Side-chain substitutions in a nanobody against an NTF2 family protein

The starting design is a nanobody (VHH) modelled with all three CDR loops against a nuclear transport factor 2 (NTF2) family protein from Actinomycetota. All structures and effects on binding described here are a prediction model's estimates, presumably reasonable but not measured.

Target: MAEPEIERLLARYCQRCDDGDWEAFAELFAVDARFVVMGRTSEGRAAIRAFLEGSMPPERRGKHLIAQSDVEVDASGDTAFAVTDFTFVAKVDGGYAITSAGRYHDDLRRDAGGEWRFARREIRFL

Starting design: EVQLVESGGGVVQPGGSLRLSCVASRITGSFLFMAWYRQTPGNQRDWLATIFMTGVSLYADSVKGRFTVSRDNAKNTVYLQMNSLRPEDTALYYCRDDFFDYWGQGTLVTVSS

Predicted complex (target, then binder):
Amino acid sequence: MAEPEIERLLARYCQRCDDGDWEAFAELFAVDARFVVMGRTSEGRAAIRAFLEGSMPPERRGKHLIAQSDVEVDASGDTAFAVTDFTFVAKVDGGYAITSAGRYHDDLRRDAGGEWRFARREIRFL
Amino acid sequence: EVQLVESGGGVVQPGGSLRLSCVASRITGSFLFMAWYRQTPGNQRDWLATIFMTGVSLYADSVKGRFTVSRDNAKNTVYLQMNSLRPEDTALYYCRDDFFDYWGQGTLVTVSS
């Protein structure tokens, strides 16, 4: 059953990014994955990690919160597409605030070992 | 690929005000995290303020209450309103896209009598 495993992948992205667990974060991506933000593409695990780690220094960490994903698994059972709304909540003066919001557009791929990974994630900010 | 151009610097007396502008070009979509920094000769750049895509802003303690950051998305512009200026505010002021790590060339502010 692909959908629960895909939901776990999507949740793990948020948690590993939020925690700065960059080694485990990079493993969520296929070795040839692409990460696309506003026309800029990072290719491969190392580039994707470097981009996200640079954008998420410890003083700006918070929580990625995702809504239920709209997931479509292909007839093969080995590829899928997911669309997920997100918000990012960070600590600010006097409390917590939403500092960004947007939508993830994901191409997902199941590897030979049965593990689901991002083949491509595109972030579209609100 | 993003170009950031600061303007609005100049010479002002202590207690005066200036409004700095930072115009971004070659972007698609909204600014994410825009920030202002300043630098005096021989020192590192100091963070002053950040404005997020949601309009939420943060300030360094040294400028809180005197400086205000704001944005006009229709003009791809971020502003720094600087009030109650002091001689120690004399510096080269930079805007930065903190998400993509792009810097402008800076605009000079001199506070002197």

Numbering is sequential along each chain. In CDR2, F52, M53 and T54 lie along the target strand I98 to S100, while V56 and L58 meet target V92. L32 in CDR1 and F99 and F100 in CDR3 cover a hydrophobic patch that includes target V37, M38, F51 and F125. Framework K64 forms a salt bridge with target D93.

The first candidate carries L32P, L58F and F100Y. L32 touches target M38 and F125, L58 touches target V92, and F100 covers target V37, M38, R40 and F51. The candidate is predicted to bind far worse. It has no reliable placement on the target, possibly because proline distorts CDR1.

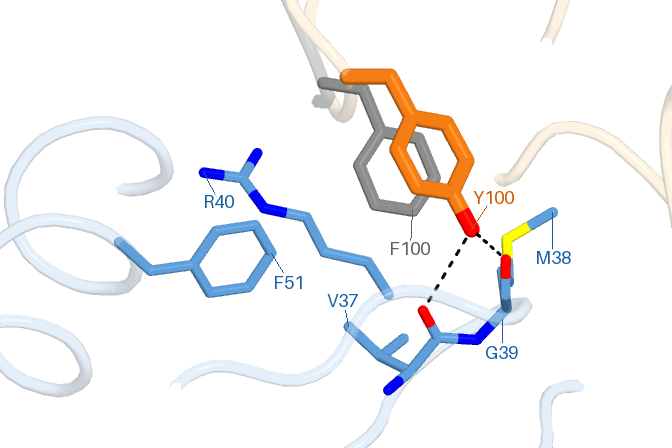
F100Y beside target V37, M38, R40 and F51, with the old side chain gray, the new one orange and target residues blue. These views use one predicted model apiece and draw its polar contacts as dashes; the text counts only contacts that most of the models share.

The second candidate combines L32I, M53Q and R96E. L32 and M53 share target F125, M53 also meets target S100 and L126, and R96 has no steady partner. The prediction is essentially unchanged, and the starting design remains the working design. I32 keeps the leucine's contacts, while Q53 adds hydrogen bonds to the backbone of target T99, A101 and L126, with no evident net benefit.

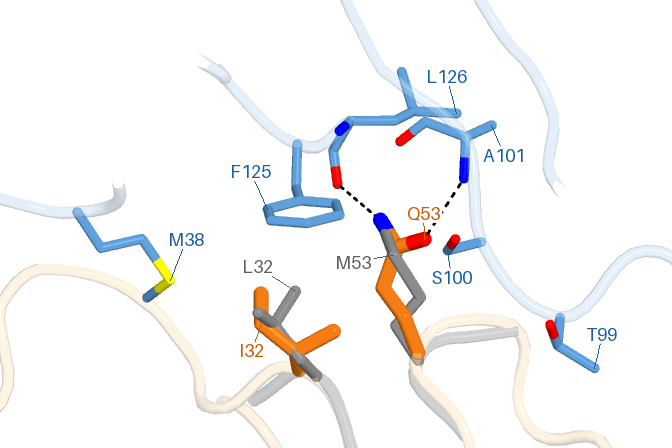
M53Q and L32I with target M38, T99 to A101, F125 and L126.

Next come F33H, F52W and T54V. F33 grazes target R60 and T99, F52 rests on target T99, and T54 hydrogen-bonds to the backbone of target I98. This candidate comes out behind in the prediction. H33 and W52 both engage target R60, but V54 lacks the hydroxyl for the backbone bond and M53 leaves target S100 and F125, suggesting a loosened CDR2.

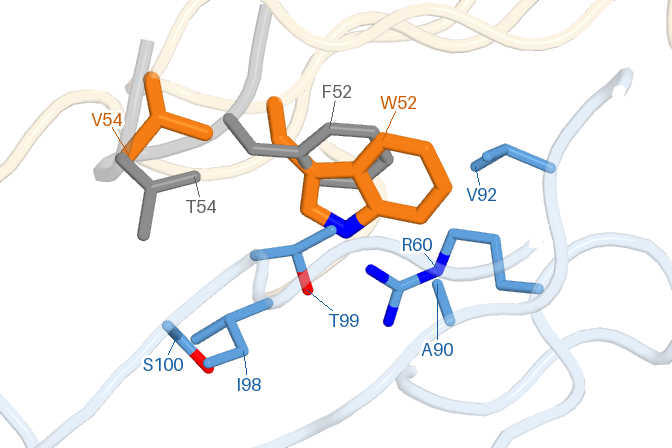
F52W and T54V with target R60, A90, I98 and T99.

The fourth candidate carries M53Q, F99I and F100L. M53 lies against target S100, F125 and L126, and both phenylalanines touch target V37 and F51. It is expected to be a stronger binder and becomes the working design. Q53 again bonds to the backbone of target T99, A101 and L126, and T54 gains bonds to target T99. I99 contacts target V37, M38 and F51, and the L100 backbone bonds to target R40. Since M53Q brought no gain in its earlier combination, the smaller CDR3 side chains may help by letting both loops settle.

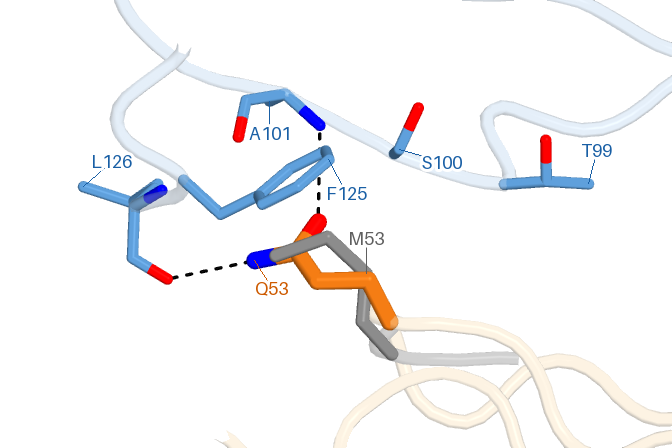
M53Q with target T99, S100, A101, F125 and L126.

F33N, F52A and L100F follow. F33 now touches target S100 and F125, F52 touches target T99, and L100 meets target M38 and R40. The calculation strongly disfavors the set. F100 regains its original contacts, but Q53 loses its bond to target A101 and T54 its bonds to target T99. Removing two aromatic rings together may leave CDR2 poorly supported.

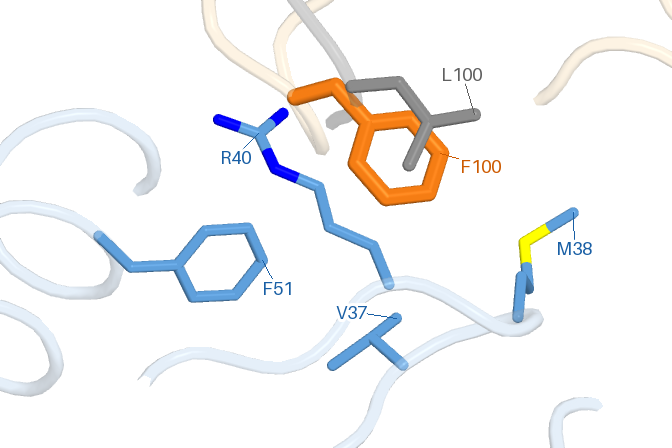
L100F with target V37, M38, R40 and F51.

The sixth candidate makes F52L, L58G and D97S, at residues that respectively touch target T99, touch target V92 and graze target M38. It is expected to be a much weaker binder. No dependable complex emerges, perhaps because two hydrophobic side chains in CDR2 shrink at once.

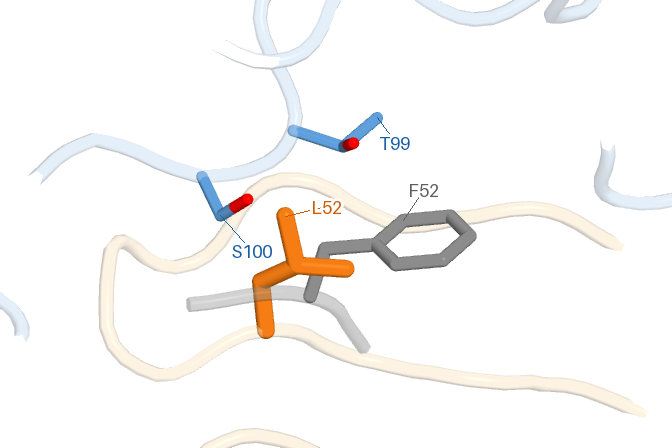
F52L near target T99 and S100, overlaid on the working design's pose.

The seventh combines F31I, R96E and D98E. F31 has no steady contact, R96 sits near the like-charged target R60, and D98 forms a salt bridge with that arginine. The candidate is predicted to bind better, and all three substitutions are carried forward. E98 keeps the bridge and L32 regains target M38, while I31 and E96 make no steady contact. Relief of charge repulsion is a plausible reason, although R96E was also in the neutral second candidate.

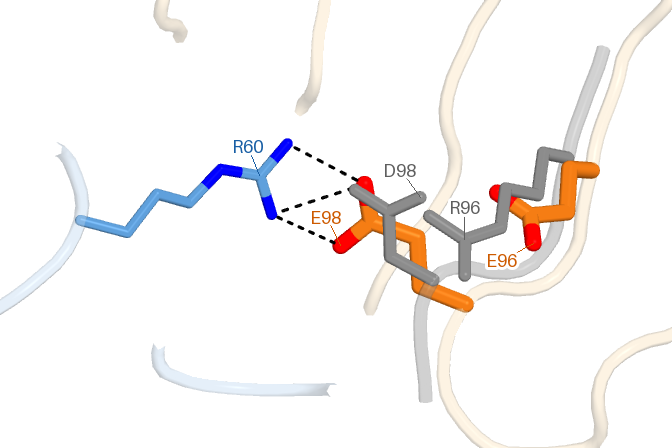
D98E and R96E with target R60.

The eighth candidate carries S30T, L58Y and E98D. In the working design S30 grazes target M38, L58 grazes target R60, and E98 pairs with that arginine. It falls far behind in the prediction. Y58 reaches target V92 and D98 keeps the salt bridge, but F33 leaves target S100 and F125, and T54 loses its main-chain bond to target T99. The cost therefore seems indirect.

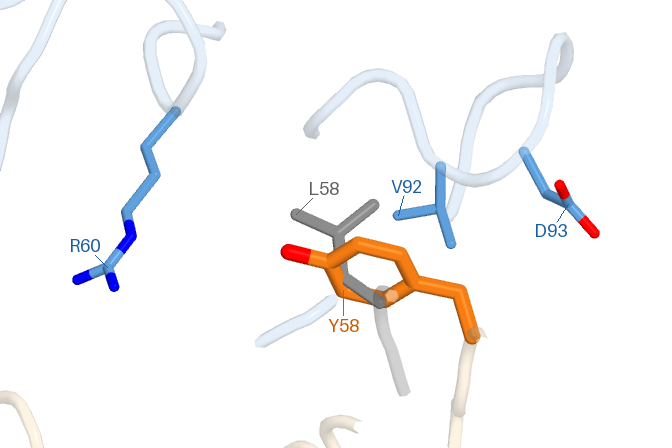
L58Y with target R60, V92 and D93.

F52G, T54M and V56I all alter residues touching target T99, with T54 also bonding to the target backbone and V56 meeting target V92 and A97. Predicted binding is far worse. The nanobody cannot be placed with confidence, plausibly because both the ring and the hydroxyl facing the strand are gone.

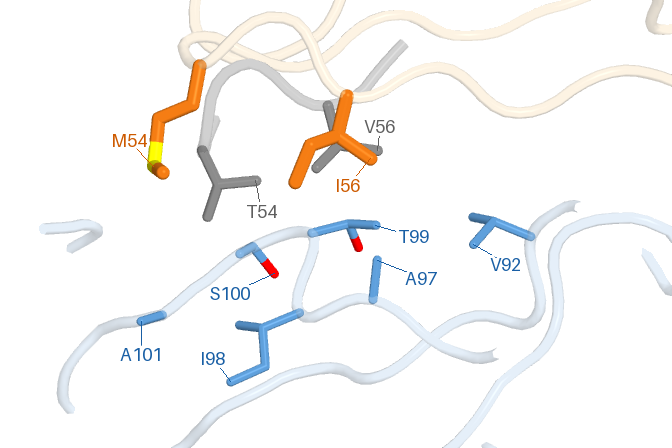
T54M and V56I with target V92 and A97 to A101.

The tenth candidate combines F52S, V56Y and L100I. F52 rests on target T99, V56 on target V92, A97 and T99, and L100 only brushes target V37, M38 and R40. It is heavily disfavored by the calculation. Its position is again uncertain, so contacts cannot explain the result.

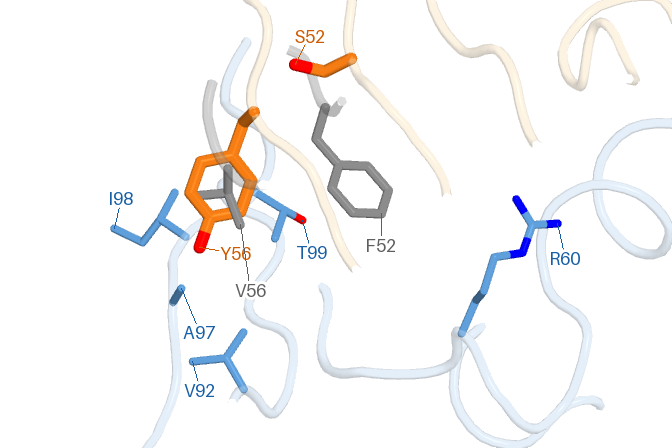
V56Y and F52S with target R60, V92, A97 and T99.

Next are T50K, D97N and L100P. T50 hydrogen-bonds to target R60, D97 has no steady partner, and L100 lies lightly against target V37, M38 and R40. This is expected to be a far weaker binder. P100 touches target R40, but K50 and N97 find no partner, and F33 and T54 lose contacts with the target strand. A lysine is probably ill suited beside target R60.

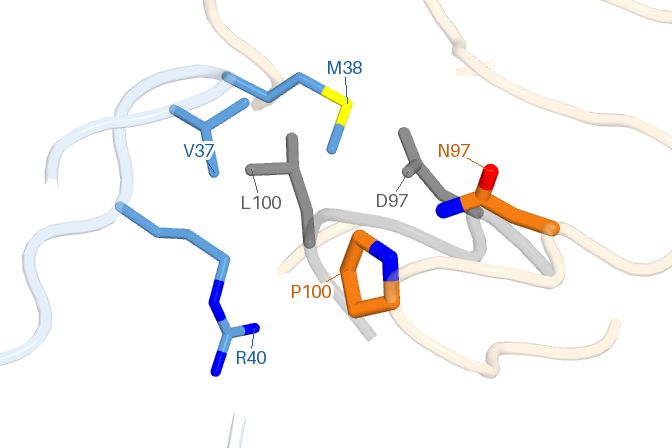
L100P and D97N with target V37, M38 and R40.

The twelfth candidate changes CDR1 with T28V, L32I and F33N. T28 has no steady contact, L32 touches target M38 and F125, and F33 touches target S100 and F125. It comes out ahead in the prediction and becomes the working design. V28 settles on target M38 and G39, I27 also reaches target M38, and I32 keeps the leucine's partners. N33 only grazes target T99, but target R60 gains a hydrogen bond from framework Y37 and a salt bridge from E96. These gains appear to outweigh contacts lost by binder T54 and I99. F33N was also in the disfavored fifth candidate, so a poor combination need not condemn each member.

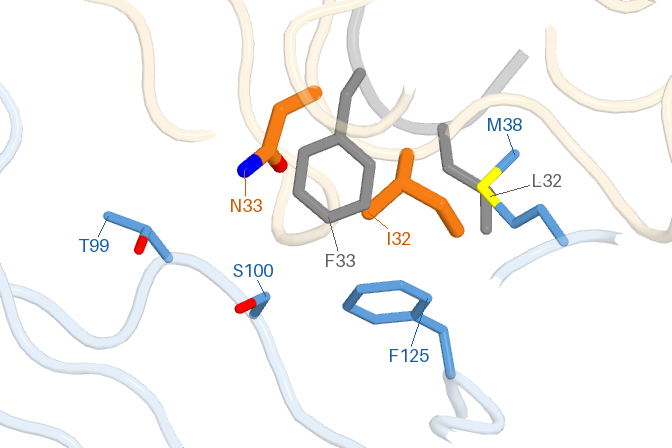
L32I and F33N with target M38, T99, S100 and F125.

T54S, L58V and D97W follow. T54 lies against target I98 and T99, L58 touches target V92, and D97 grazes target M38. The candidate is predicted to bind worse. S54 keeps the hydrogen bonds but loses nonpolar contact with target I98, and V58 still meets target V92. W97 reaches target M38 while binder I27, I99 and L100 lose it, suggesting that the bulky ring displaces them.

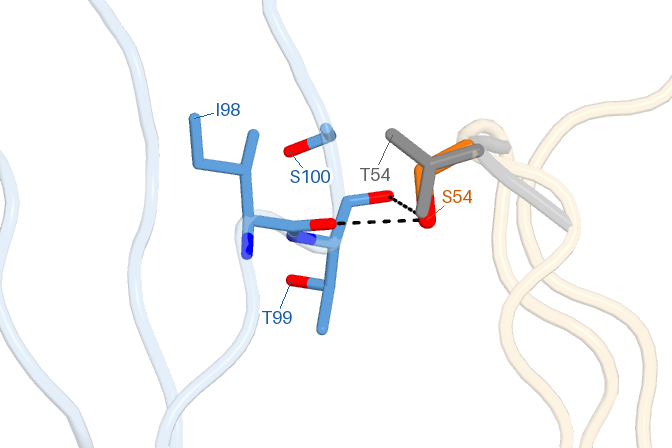
T54S with target I98, T99 and S100.

The fourteenth candidate carries N33F, F52L and I99V. N33 grazes target T99, F52 rests on it, and I99 touches target M38 and F125. The prediction puts it far behind. As in the earlier candidate with F52L, no reliable binding mode appears, hinting that leucine cannot replace the ring.

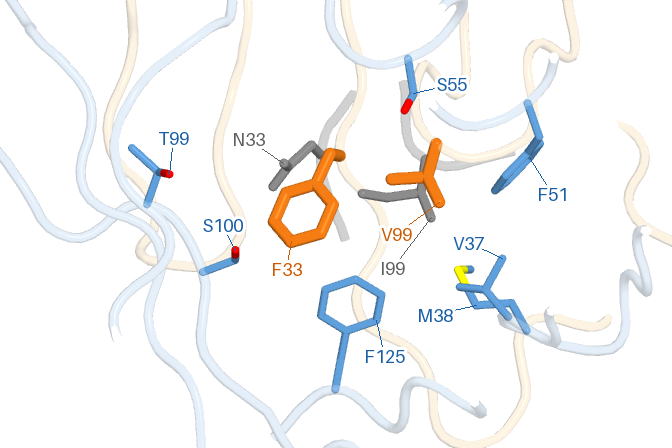
I99V and N33F near target M38, F51, T99 and F125, overlaid on the working design's pose.

The fifteenth makes I32L, E98Q and L100I. I32 touches target M38 and F125, E98 pairs with target R60, and L100 lies against target M38 and R40. It is expected to be a weaker binder. L32 keeps the same partners, but Q98 cannot form the salt bridge, I100 retains only its backbone bond, and I27 and I99 leave target M38. Lost charge and lost coverage may both contribute.

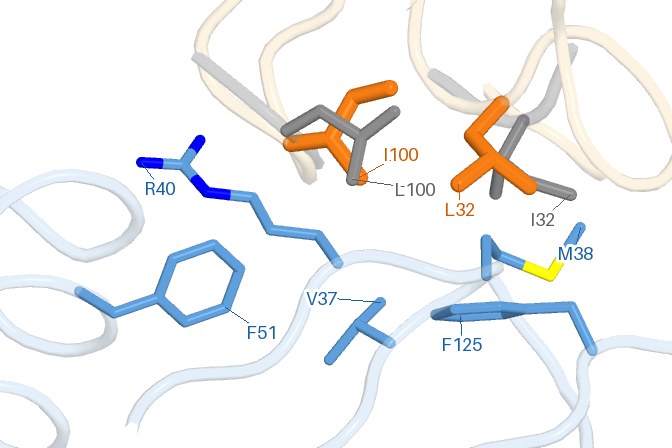
L100I and I32L with target V37, M38, R40 and F125.

V28T, S57T and E96R come next. V28 covers target M38 and G39, S57 has no steady contact, and E96 pairs with target R60. The calculation disfavors this candidate. T28 still touches target M38 and bonds to its backbone, and T57 remains unengaged. The likeliest cause is R96, which turns attraction to target R60 into repulsion.

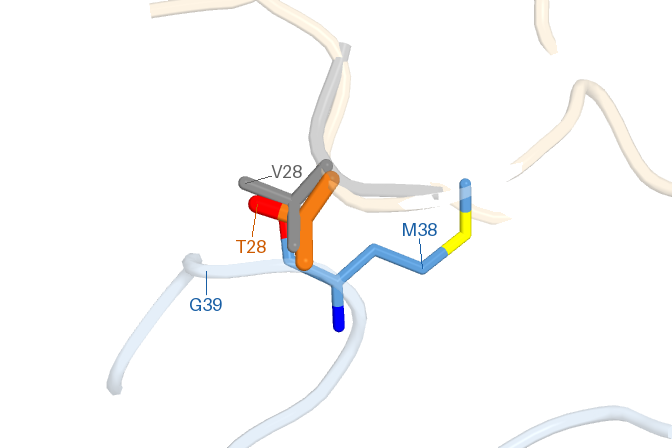
V28T with target M38 and G39.

The seventeenth candidate combines T54I, L58F and E96V. T54 bonds to target I98 and T99, L58 touches target V92, and E96 pairs with target R60. It is predicted to bind much worse. F58 keeps target V92, but I54 loses the hydrogen bonds and V96 the salt bridge, polar interactions that hydrophobic contact apparently cannot replace.

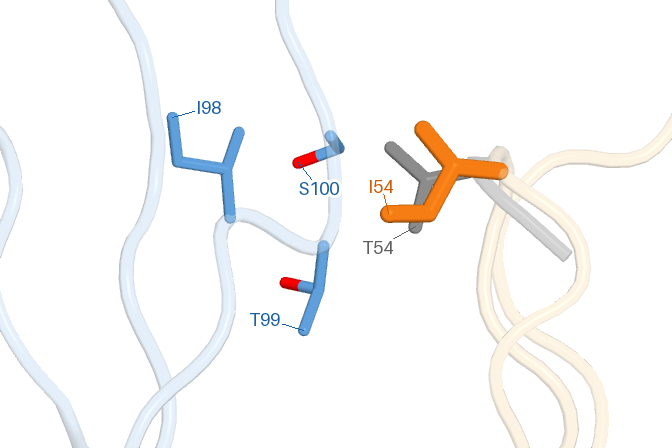
T54I with target I98, T99 and S100.

Another candidate carries I27V, F52M and Q53Y. I27 touches target M38, F52 touches target T99, and Q53 bonds to the backbone of target T99, A101 and L126. It comes out far behind in the prediction. No trustworthy placement results, possibly because tyrosine cannot reproduce the amide's bonds and methionine lacks the ring's shape.

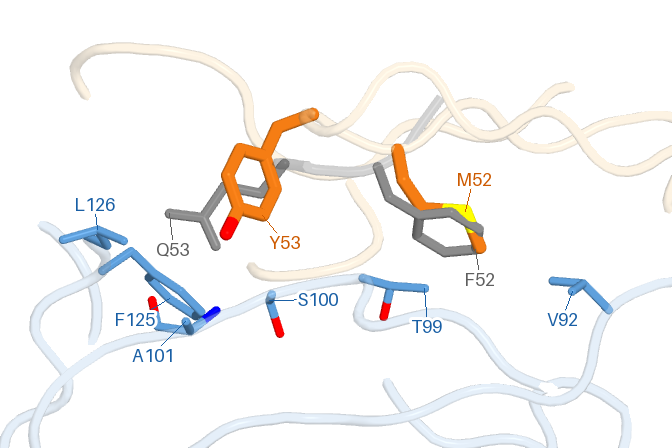
Q53Y and F52M with target T99, A101, F125 and L126.

The nineteenth candidate makes F52S, E96R and I99F. F52 rests on target T99, E96 pairs with target R60, and I99 touches target M38 and F125. It is strongly disfavored by the calculation. S52 bonds to the backbone of target T99, R96 bonds to that of target G54, and F99 spreads over target V37, F51, S55 and F125. These additions presumably fail to offset the missing ring at position 52 and renewed repulsion with target R60.

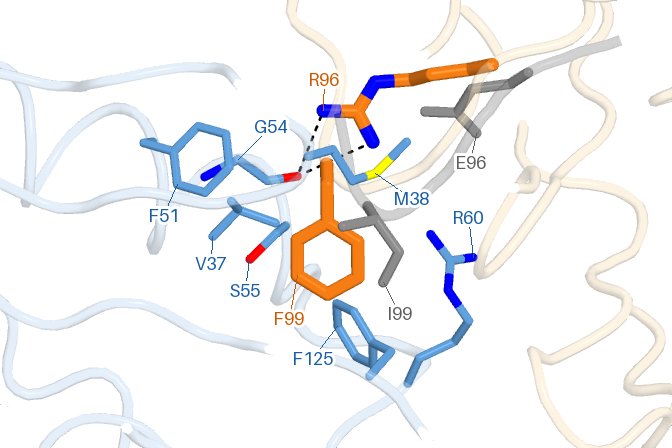
I99F and E96R with target V37, F51, G54, S55, R60 and F125.

The best design overall is the twelfth candidate, which is predicted to bind far better than the start and has a confidently modelled interface. It carries T28V, F31I, L32I, F33N, M53Q, R96E, D98E, F99I and F100L.

Final design: EVQLVESGGGVVQPGGSLRLSCVASRIVGSIINMAWYRQTPGNQRDWLATIFQTGVSLYADSVKGRFTVSRDNAKNTVYLQMNSLRPEDTALYYCEDEILDYWGQGTLVTVSS

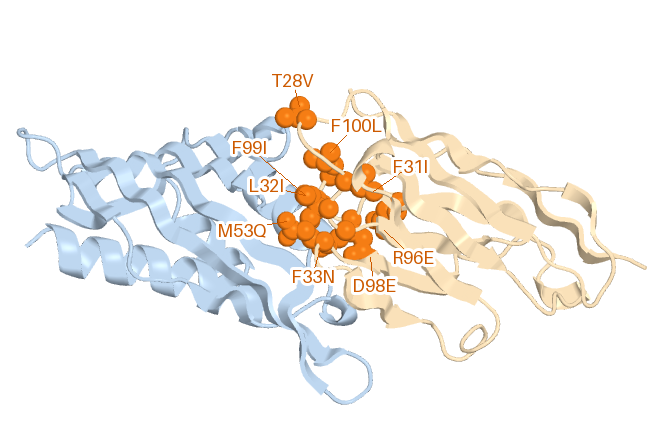
The final complex, with the target pale blue, the binder pale orange and side chains that differ from the start as orange spheres.

Because the substitutions come in threes, preferences at single positions are inferences. Along the target strand I98 to A101, the predictions favor a CDR2 with phenylalanine at 52, glutamine at 53 and threonine at 54, the latter two bonding to the target backbone. Binder V56 and L58 cover target V92, and K64 pairs with target D93. Around target M38 and F125, they favor moderately sized aliphatic side chains at binder positions 27, 28, 32, 99 and 100. Facing target R60, they favor glutamates at 96 and 98, supported by binder Y37.

The predictions disfavor every combination that replaces binder F52 or T54, as well as those that add positive charge near target R60, remove its salt bridges, or introduce aromatic bulk at binder positions 97, 99 or 100.